A phenylalanine set in a loop, between a proline and two aspartates, marks this site on a dienelactone hydrolase domain-containing protein from Alphaproteobacteria.

Target sequence: MTHIVLFHSILGLRPIEKQIAAQFEAAGHTVILPDLFGGQTAENYENAFAMRREINNDTIMKRATSAVDAAPATAILSGVSFGAALVGEFWSSRPQMPGALLFAGITEWMTPRRSEVKISAHIAKPDPFDDEDYFENWVNAADGPQIELYRYENAGHYFLDPSLPDYDAEAASLCMQRAKAFLAQF

Starting minibinder, 64 residues: MSLSSSEKKEKRKKKSEELKKLLVKAFLEMVEEGIIDDSSTDEIPSLSPDTLLALMRKYRIYVI

Here is the predicted structure of the unmutated complex.
């Protein structure tokens, strides 16, 4: 049993994030699921980028910080794409974080590197935004954390989300099985 | 009616290229509007497309 802070994608807090949280809660975990966009959502990238431009970054960071501060010091930080990148913003302020769970994106390596941290990352292959060298370099640059990088062949970027054309039921099922196994370590 | 393995790969490549163009456009608009504003962004209009894609990884919390 552990606590998880789950950051949503750039599409906003949508039913898929709530479904992910519900699966983790059914497995015995507690999920903090902040709404970083204040109820605003988008169904495609063009509308998501337009929406993101209208939301002050300081507001997003205040909401994310409030959610993280409400979690125990040993909570797992997690995120989907945009939300995966956001995990790295809390790296230095959460020295007791034992792991991170990343979907559809990764986060920049922050200092100090900590060998006790376990990272589980779940990325489509190919990814529509980042080339394979980006992911290889990220894994090779890990100096401390234990990384499990899972690739999902021929799945879309948001392969977990059944409301999008990206959805891949087999990839989504396998990804959630692996995510639950990862969380069970804590 | 069904797509071959080669046709599926080509369709995904086209979709990825379209998404990358949309992302670069959004990033440049945010820089122009001052939403992304730090000293490293002053020369962004003169950067190559490859350099822009790599740079955007630094600004992921704004665009992806």
């Amino acid at each position: 049993m552990t606590h998880i802070v789950l950051f949503h994608s750039i599409l906003g807090l949508r039913p898929i994030e709530k479904q992910i949280a519900a699966q983790f809660e059914a497995a015995g975990h507690t999920v903090i699921l902040p709404d970083l966009f204040g109820g605003q959502t988008a169904e495609n990238y063009e509308n998501a980028f337009a929406m993101r431009r209208e939301i002050n970054n300081d507001t997003i960071m205040k909401r994310a910080t409030s959610a993280v501060d409400a979690a125990p010091a040993t909570a797992i930080l997690s995120g989907v794409s945009f939300g995966a990148a956001l995990v790295g913003e809390f790296w230095s302020s959460r020295p007791q974080m034992p792991g991170a769970l990343l979907f559809a994106g990764i986060t920049e390596w922050m200092t100090p590197r900590r060998s006790e941290v376990k990272i589980s990352a779940h990325i489509a292959k190919p990814d529509p935004f980042d080339d394979e060298d980006y992911f290889e370099n990220w894994v090779n640059a890990a100096d401390g954390p234990q990384i499990e990088l899972y690739r999902y062949e021929n799945a879309g970027h948001y392969f977990l989300d059944p409301s999008l054309p990206d959805y891949d039921a087999e990839a989504a099922s396998l990804c959630m099985q692996r995510a639950k196994a990862f969380l069970a370590q804590f | 009616m069904s797509l071959s393995s080669s046709e599926k790969k080509e369709k995904r490549k086209k979709k990825s290229e379209e998404l990358k163009k949309l992302l670069v456009k959004a990033f440049l608009e945010m820089v122009e509007e001052g939403i992304i504003d730090d000293s490293s962004t002053d020369e962004i209009p003169s950067l190559s497309p490859d350099t822009l894609l790599a740079l955007m990884r630094k600004y992921r919390i704004y665009v992806i």

All structures and binding outcomes here are computational estimates, and none has been measured. Substitutions are always in the binder, and each variant is compared with the parent sequence, the best design up to that point.

Q: How do p.Ser16Ala and p.Glu33Tyr fare?

A: The variant is about level by the score and is not kept. In the binder's first helix, Ala16 still touches target Pro128 but lacks the hydroxyl that hydrogen-bonded to its backbone. Tyr33 lies more fully against target Arg53, perhaps compensating.

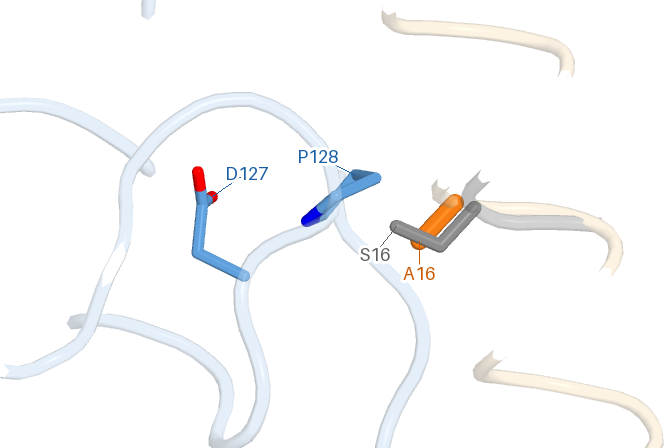
Substitution p.Ser16Ala, with the old side chain gray, the new one orange, and target Asp127 and Pro128 blue. Throughout, dashed lines are the polar contacts of just the one model drawn; the text follows the consensus of the predictions, so the two can differ.

Q: What comes of p.Met30Ser with p.Arg60Lys?

A: The score hardly changes, so the parent sequence stays. Little Ser30 gives up most of methionine's contact with target Arg53. In the binder's terminal loop, Lys60 trades packing on target Ala85 for a salt bridge to target Glu89.

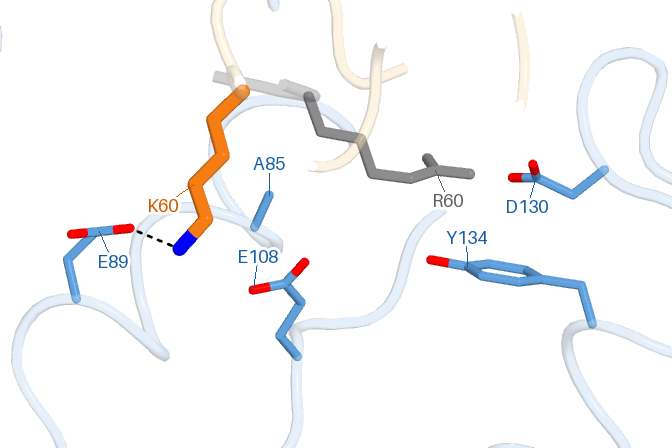
Substitution p.Arg60Lys near target Ala85, Glu89 and Glu108.

Q: What about p.Leu22Phe and p.Val63Leu?

A: They roughly tie with the parent sequence and are dropped. Phe22 retains leucine's contacts with target Glu46 and Phe49 but loses target Tyr45. Either side chain at binder position 63 only grazes the target.

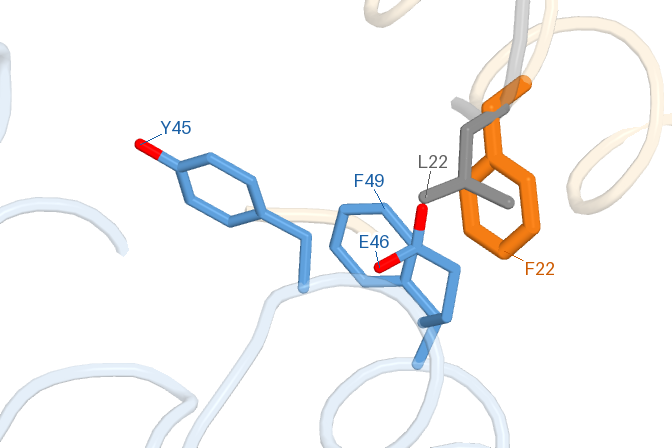
Substitution p.Leu22Phe beside target Tyr45, Glu46 and Phe49.

Q: How do p.Glu29Ile and p.Arg57Met compare?

A: This variant is far inferior by the score and cannot be placed reliably on the target. In the parent sequence, Glu29 pairs with target Arg53, and Arg57, in the third helix, with target Asp130. Uncharged replacements can form neither salt bridge, a plausible cause.

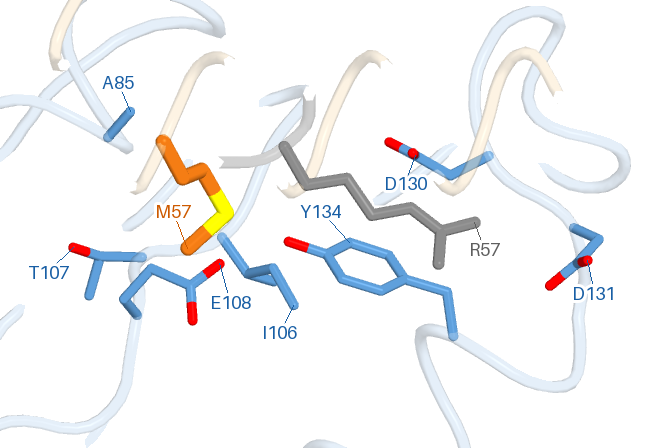
Substitution p.Arg57Met, laid onto the earlier pose, near target Asp130 and Tyr134.

Q: What follows from p.Lys15Arg and p.Met30Phe?

A: Superior by the score, this variant becomes the parent sequence. Lys15 had no lasting partner, whereas Arg15 rests on target Pro165 and hydrogen-bonds to its backbone. Phe30 covers target Arg52 as well as Arg53, and a flat ring suits arginine's broad surface. Either substitution could account for the gain.

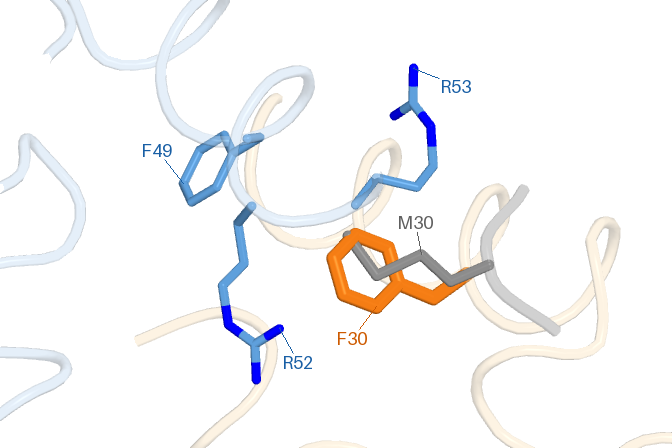
Substitution p.Met30Phe beside target Phe49, Arg52 and Arg53.

Q: How do p.Lys20Arg and p.Ile61Tyr fare?

A: The pair is superior by the score and is carried forward. Arg20 keeps lysine's packing and adds hydrogen bonds to the backbone of target Pro128 and Phe129. Tyr61 loses isoleucine's backbone bond to target Arg52, but hydrogen-bonds to target Asn57 and extends its packing to target Met61 and Leu86. A ring with a polar tip seems to suit this mixed surface.

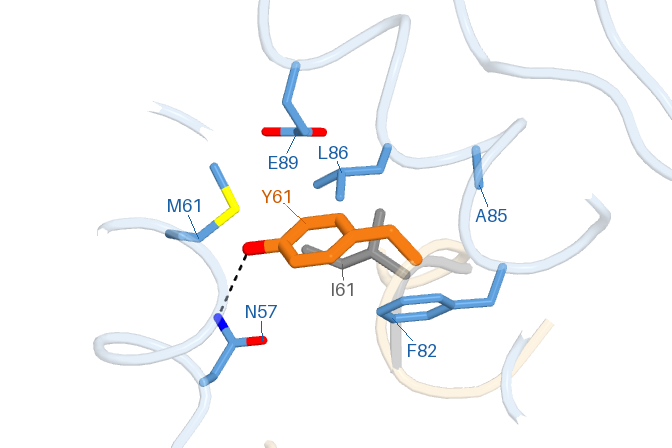
Substitution p.Ile61Tyr among target Asn57, Met61, Ala85 and Leu86.

Q: What comes of p.Arg57Glu with p.Ile64Asn?

A: By the score, the result is far inferior. Glu57 loses the salt bridge to target Asp130 and brings negative charge to an acidic patch, which probably repels it. At the binder's tip, Asn64 still bonds to target Ser81 but loses a backbone bond to target Phe82.

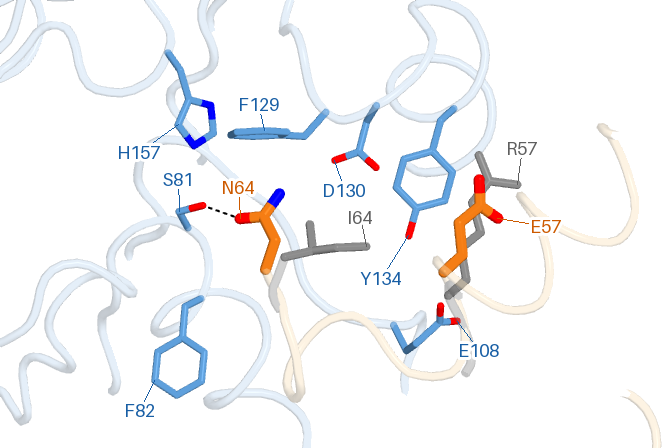
Substitutions p.Ile64Asn and p.Arg57Glu with target Ser81, Phe82, Phe129 and Asp130.

Q: What about p.Glu29Asn and p.Tyr61Phe?

A: Together they are far inferior by the score. Asn29 touches target Arg53 without the former salt bridge, while Phe61 keeps much of tyrosine's packing but cannot hydrogen-bond to target Asn57. Either loss may contribute.

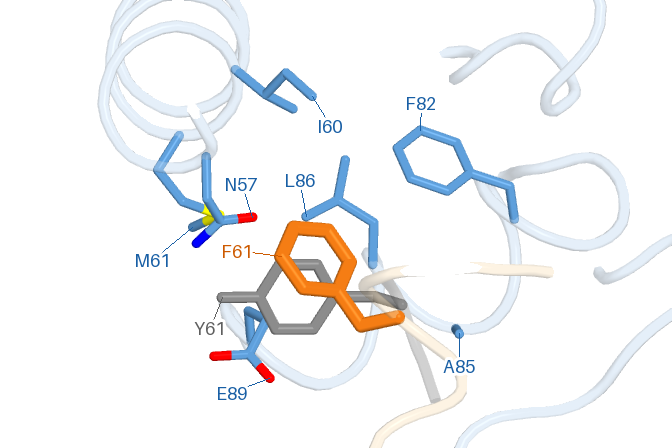
Substitution p.Tyr61Phe near target Asn57, Met61, Phe82 and Leu86.

Q: How do p.Ala26Val and p.Arg60Val compare?

A: The score rates them far inferior. Val26 meets target Phe49 just as alanine did. Val60 retains contact with target Ala85 but forfeits arginine's salt bridges to target Glu108 and Asp130, the more visible explanation.

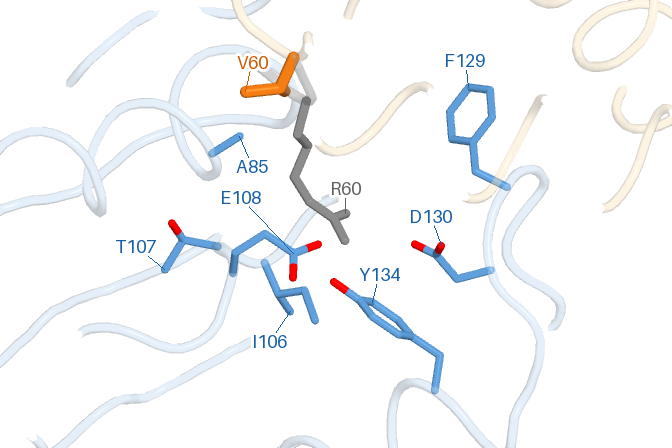
Substitution p.Arg60Val near target Ala85, Glu108 and Asp130.

Q: What follows from p.Arg12Met and p.Tyr61Val?

A: The score is essentially unchanged, and neither is kept. Met12 preserves packing on target Asn154 and Ala155 without arginine's hydrogen bonds to the target backbone. Val61 holds only target Ala85 and Leu86 from tyrosine's wider patch. The contacts do not explain why these losses cost so little.

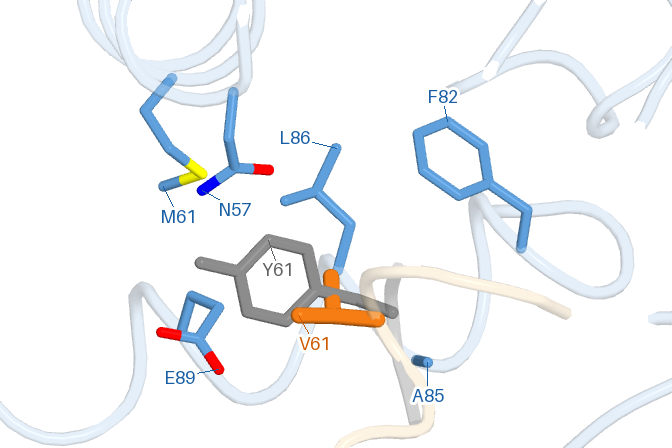
Substitution p.Tyr61Val near target Asn57, Ala85 and Leu86.

Q: How do p.Phe30Lys and p.Arg57Tyr fare?

A: They are far inferior by the score, and no dependable binding arrangement emerges. Lys30 would put positive charge where the ring lay against target Arg52 and Arg53, and Tyr57 cannot replace the salt bridge to target Asp130. Both changes may hurt.

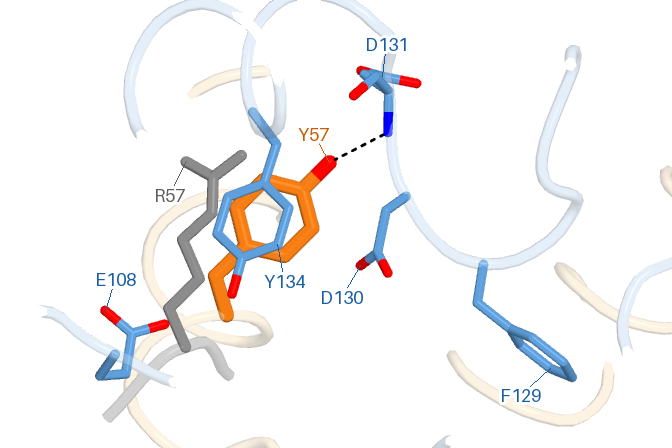
Substitution p.Arg57Tyr with target Glu108, Phe129, Asp130 and Tyr134.

Q: What comes of p.Leu23Ile with p.Tyr61Phe?

A: The variant scores about the same, leaving the parent sequence in place. Ile23 adds target Pro128 and Phe129 to leucine's contact with target Phe49. Phe61 packs broadly without tyrosine's hydrogen bond. Its tolerance here suggests that p.Glu29Asn, or that particular pairing, caused the earlier drop.

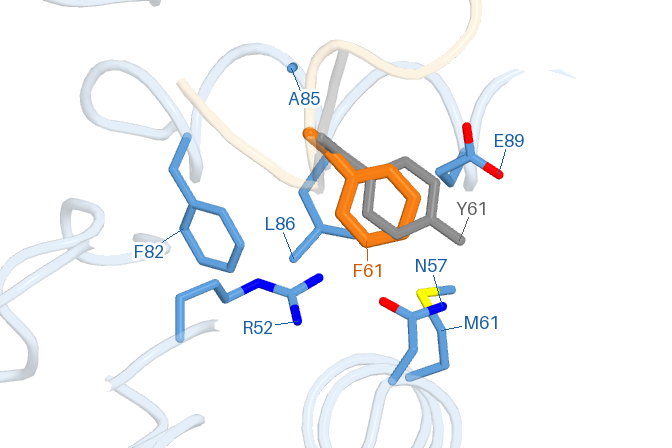
Substitution p.Tyr61Phe among target Asn57, Phe82, Ala85 and Glu89.

Q: What about p.Arg12Ile and p.Tyr59Gln?

A: This variant is far superior by the score and becomes the parent sequence. Ile12 sheds arginine's hydrogen bonds but stays against target Asn154 and Ala155, while binder position 59 has no persistent contact before or after. The binder shifts, its Lys11 bonding to the backbone of target Pro165 and its Leu19 reaching target Phe129. That repositioning may explain the gain, since methionine made similar local contacts in a variant that merely tied.

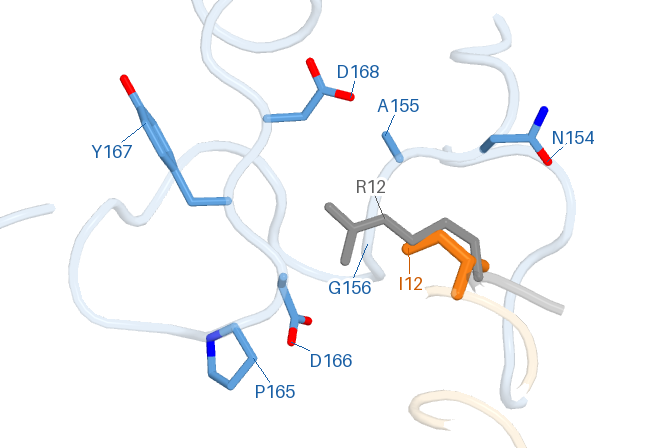
Substitution p.Arg12Ile beside target Asn154, Ala155 and Pro165.

Q: How do p.Arg60His and p.Val63Lys compare?

A: They prove far inferior by the score. The binder moves, and His60 loses the salt bridge that arginine now makes with target Glu89. Lys63 leaves valine's nonpolar partners, target Ile10 and Phe49, for target Ala85, perhaps because they accommodate charge poorly.

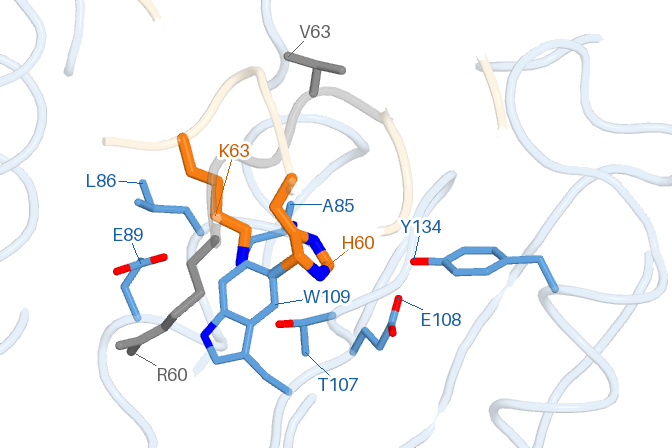
Substitutions p.Val63Lys and p.Arg60His near target Ala85, Glu89 and Glu108, with the old binder laid onto the new pose.

Q: What follows from p.Ala26Tyr and p.Glu29Arg?

A: The outcome is far inferior by the score. Arg29 loses the salt bridge to target Arg53, whose charge it now shares. Tyr26 reaches beyond target Phe49 to target Glu46 and Ala50, but binder Leu23 loses its own contact with that phenylalanine, suggesting crowding.

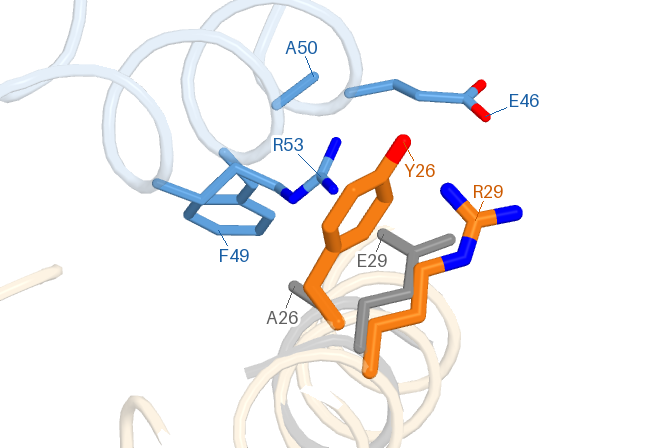
Substitutions p.Ala26Tyr and p.Glu29Arg facing target Glu46, Phe49, Ala50 and Arg53.

Q: How do p.Lys9Leu and p.Tyr61Asn fare?

A: By the score, this pair is far inferior. Leu9 touches target Asn154 as lysine did. Asn61 exchanges tyrosine's packing and hydrogen bond at target Arg52 for similar contacts at target Glu89. Since phenylalanine and valine were tolerated earlier, lost nonpolar surface may be responsible.

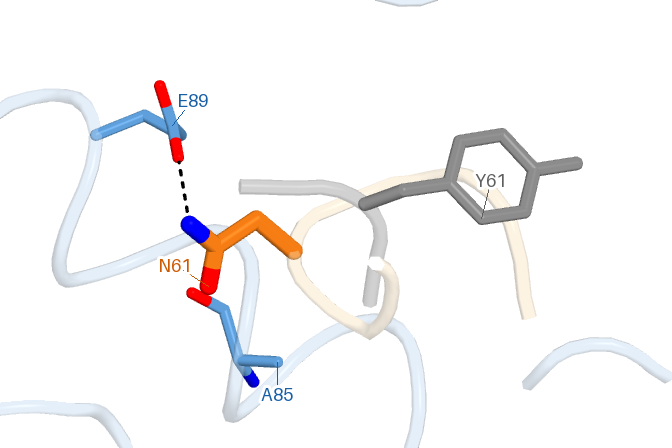
Substitution p.Tyr61Asn near target Ala85 and Glu89, with the old binder laid onto the new pose.

Q: What comes of p.Lys21Gln with p.Glu29Ala?

A: The variant is comparable by the score and is not adopted. Neither residue at binder position 21 steadily engages the target. Ala29 touches target Arg53 without glutamate's salt bridge, so that bridge appears dispensable in this parent sequence.

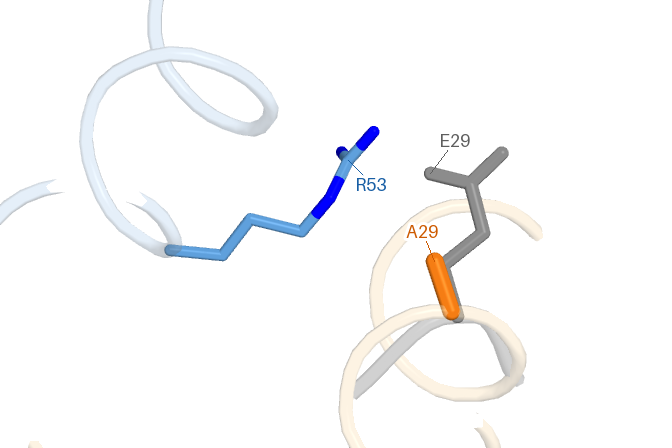
Substitution p.Glu29Ala beside target Arg53.

The best design overall, far superior to the start by the score and with a confidently predicted interface, carries p.Arg12Ile, p.Lys15Arg, p.Lys20Arg, p.Met30Phe, p.Tyr59Gln and p.Ile61Tyr.

Final sequence: MSLSSSEKKEKIKKRSEELRKLLVKAFLEFVEEGIIDDSSTDEIPSLSPDTLLALMRKQRYYVI

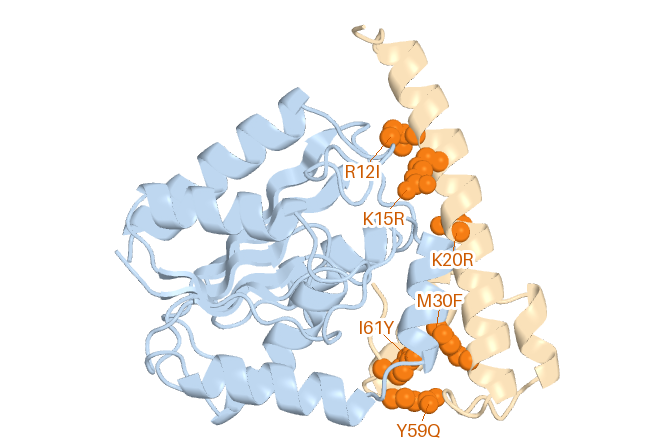
The whole final complex, with the target pale blue, the binder pale orange and side chains that differ from the start as orange spheres.

Because substitutions came in pairs, individual preferences are inferences. The predictions favor a nonpolar helical face, with binder Leu19, Leu22, Leu23 and a small Ala26 against the target's Tyr45, Phe49, Pro128 and Phe129, joined by binder Val63 and Ile64. Around it, they favor binder Ile12 on target Asn154 and Ala155, Arg15 by target Pro165 and Asp166, Arg20 at the backbone of target Pro128, and Phe30 on target Arg53. Binder position 61 suits tyrosine or a nonpolar side chain, and the target's acidic Asp130 and Glu89 call for arginine at binder position 57 and positive charge at 60.

In the binder, the predictions argue against removing those two charges, enlarging position 26, or placing lysine at 30 or 63 or asparagine at 61. At position 29 they accept glutamate or alanine, whereas isoleucine, asparagine and arginine appear only in far inferior variants.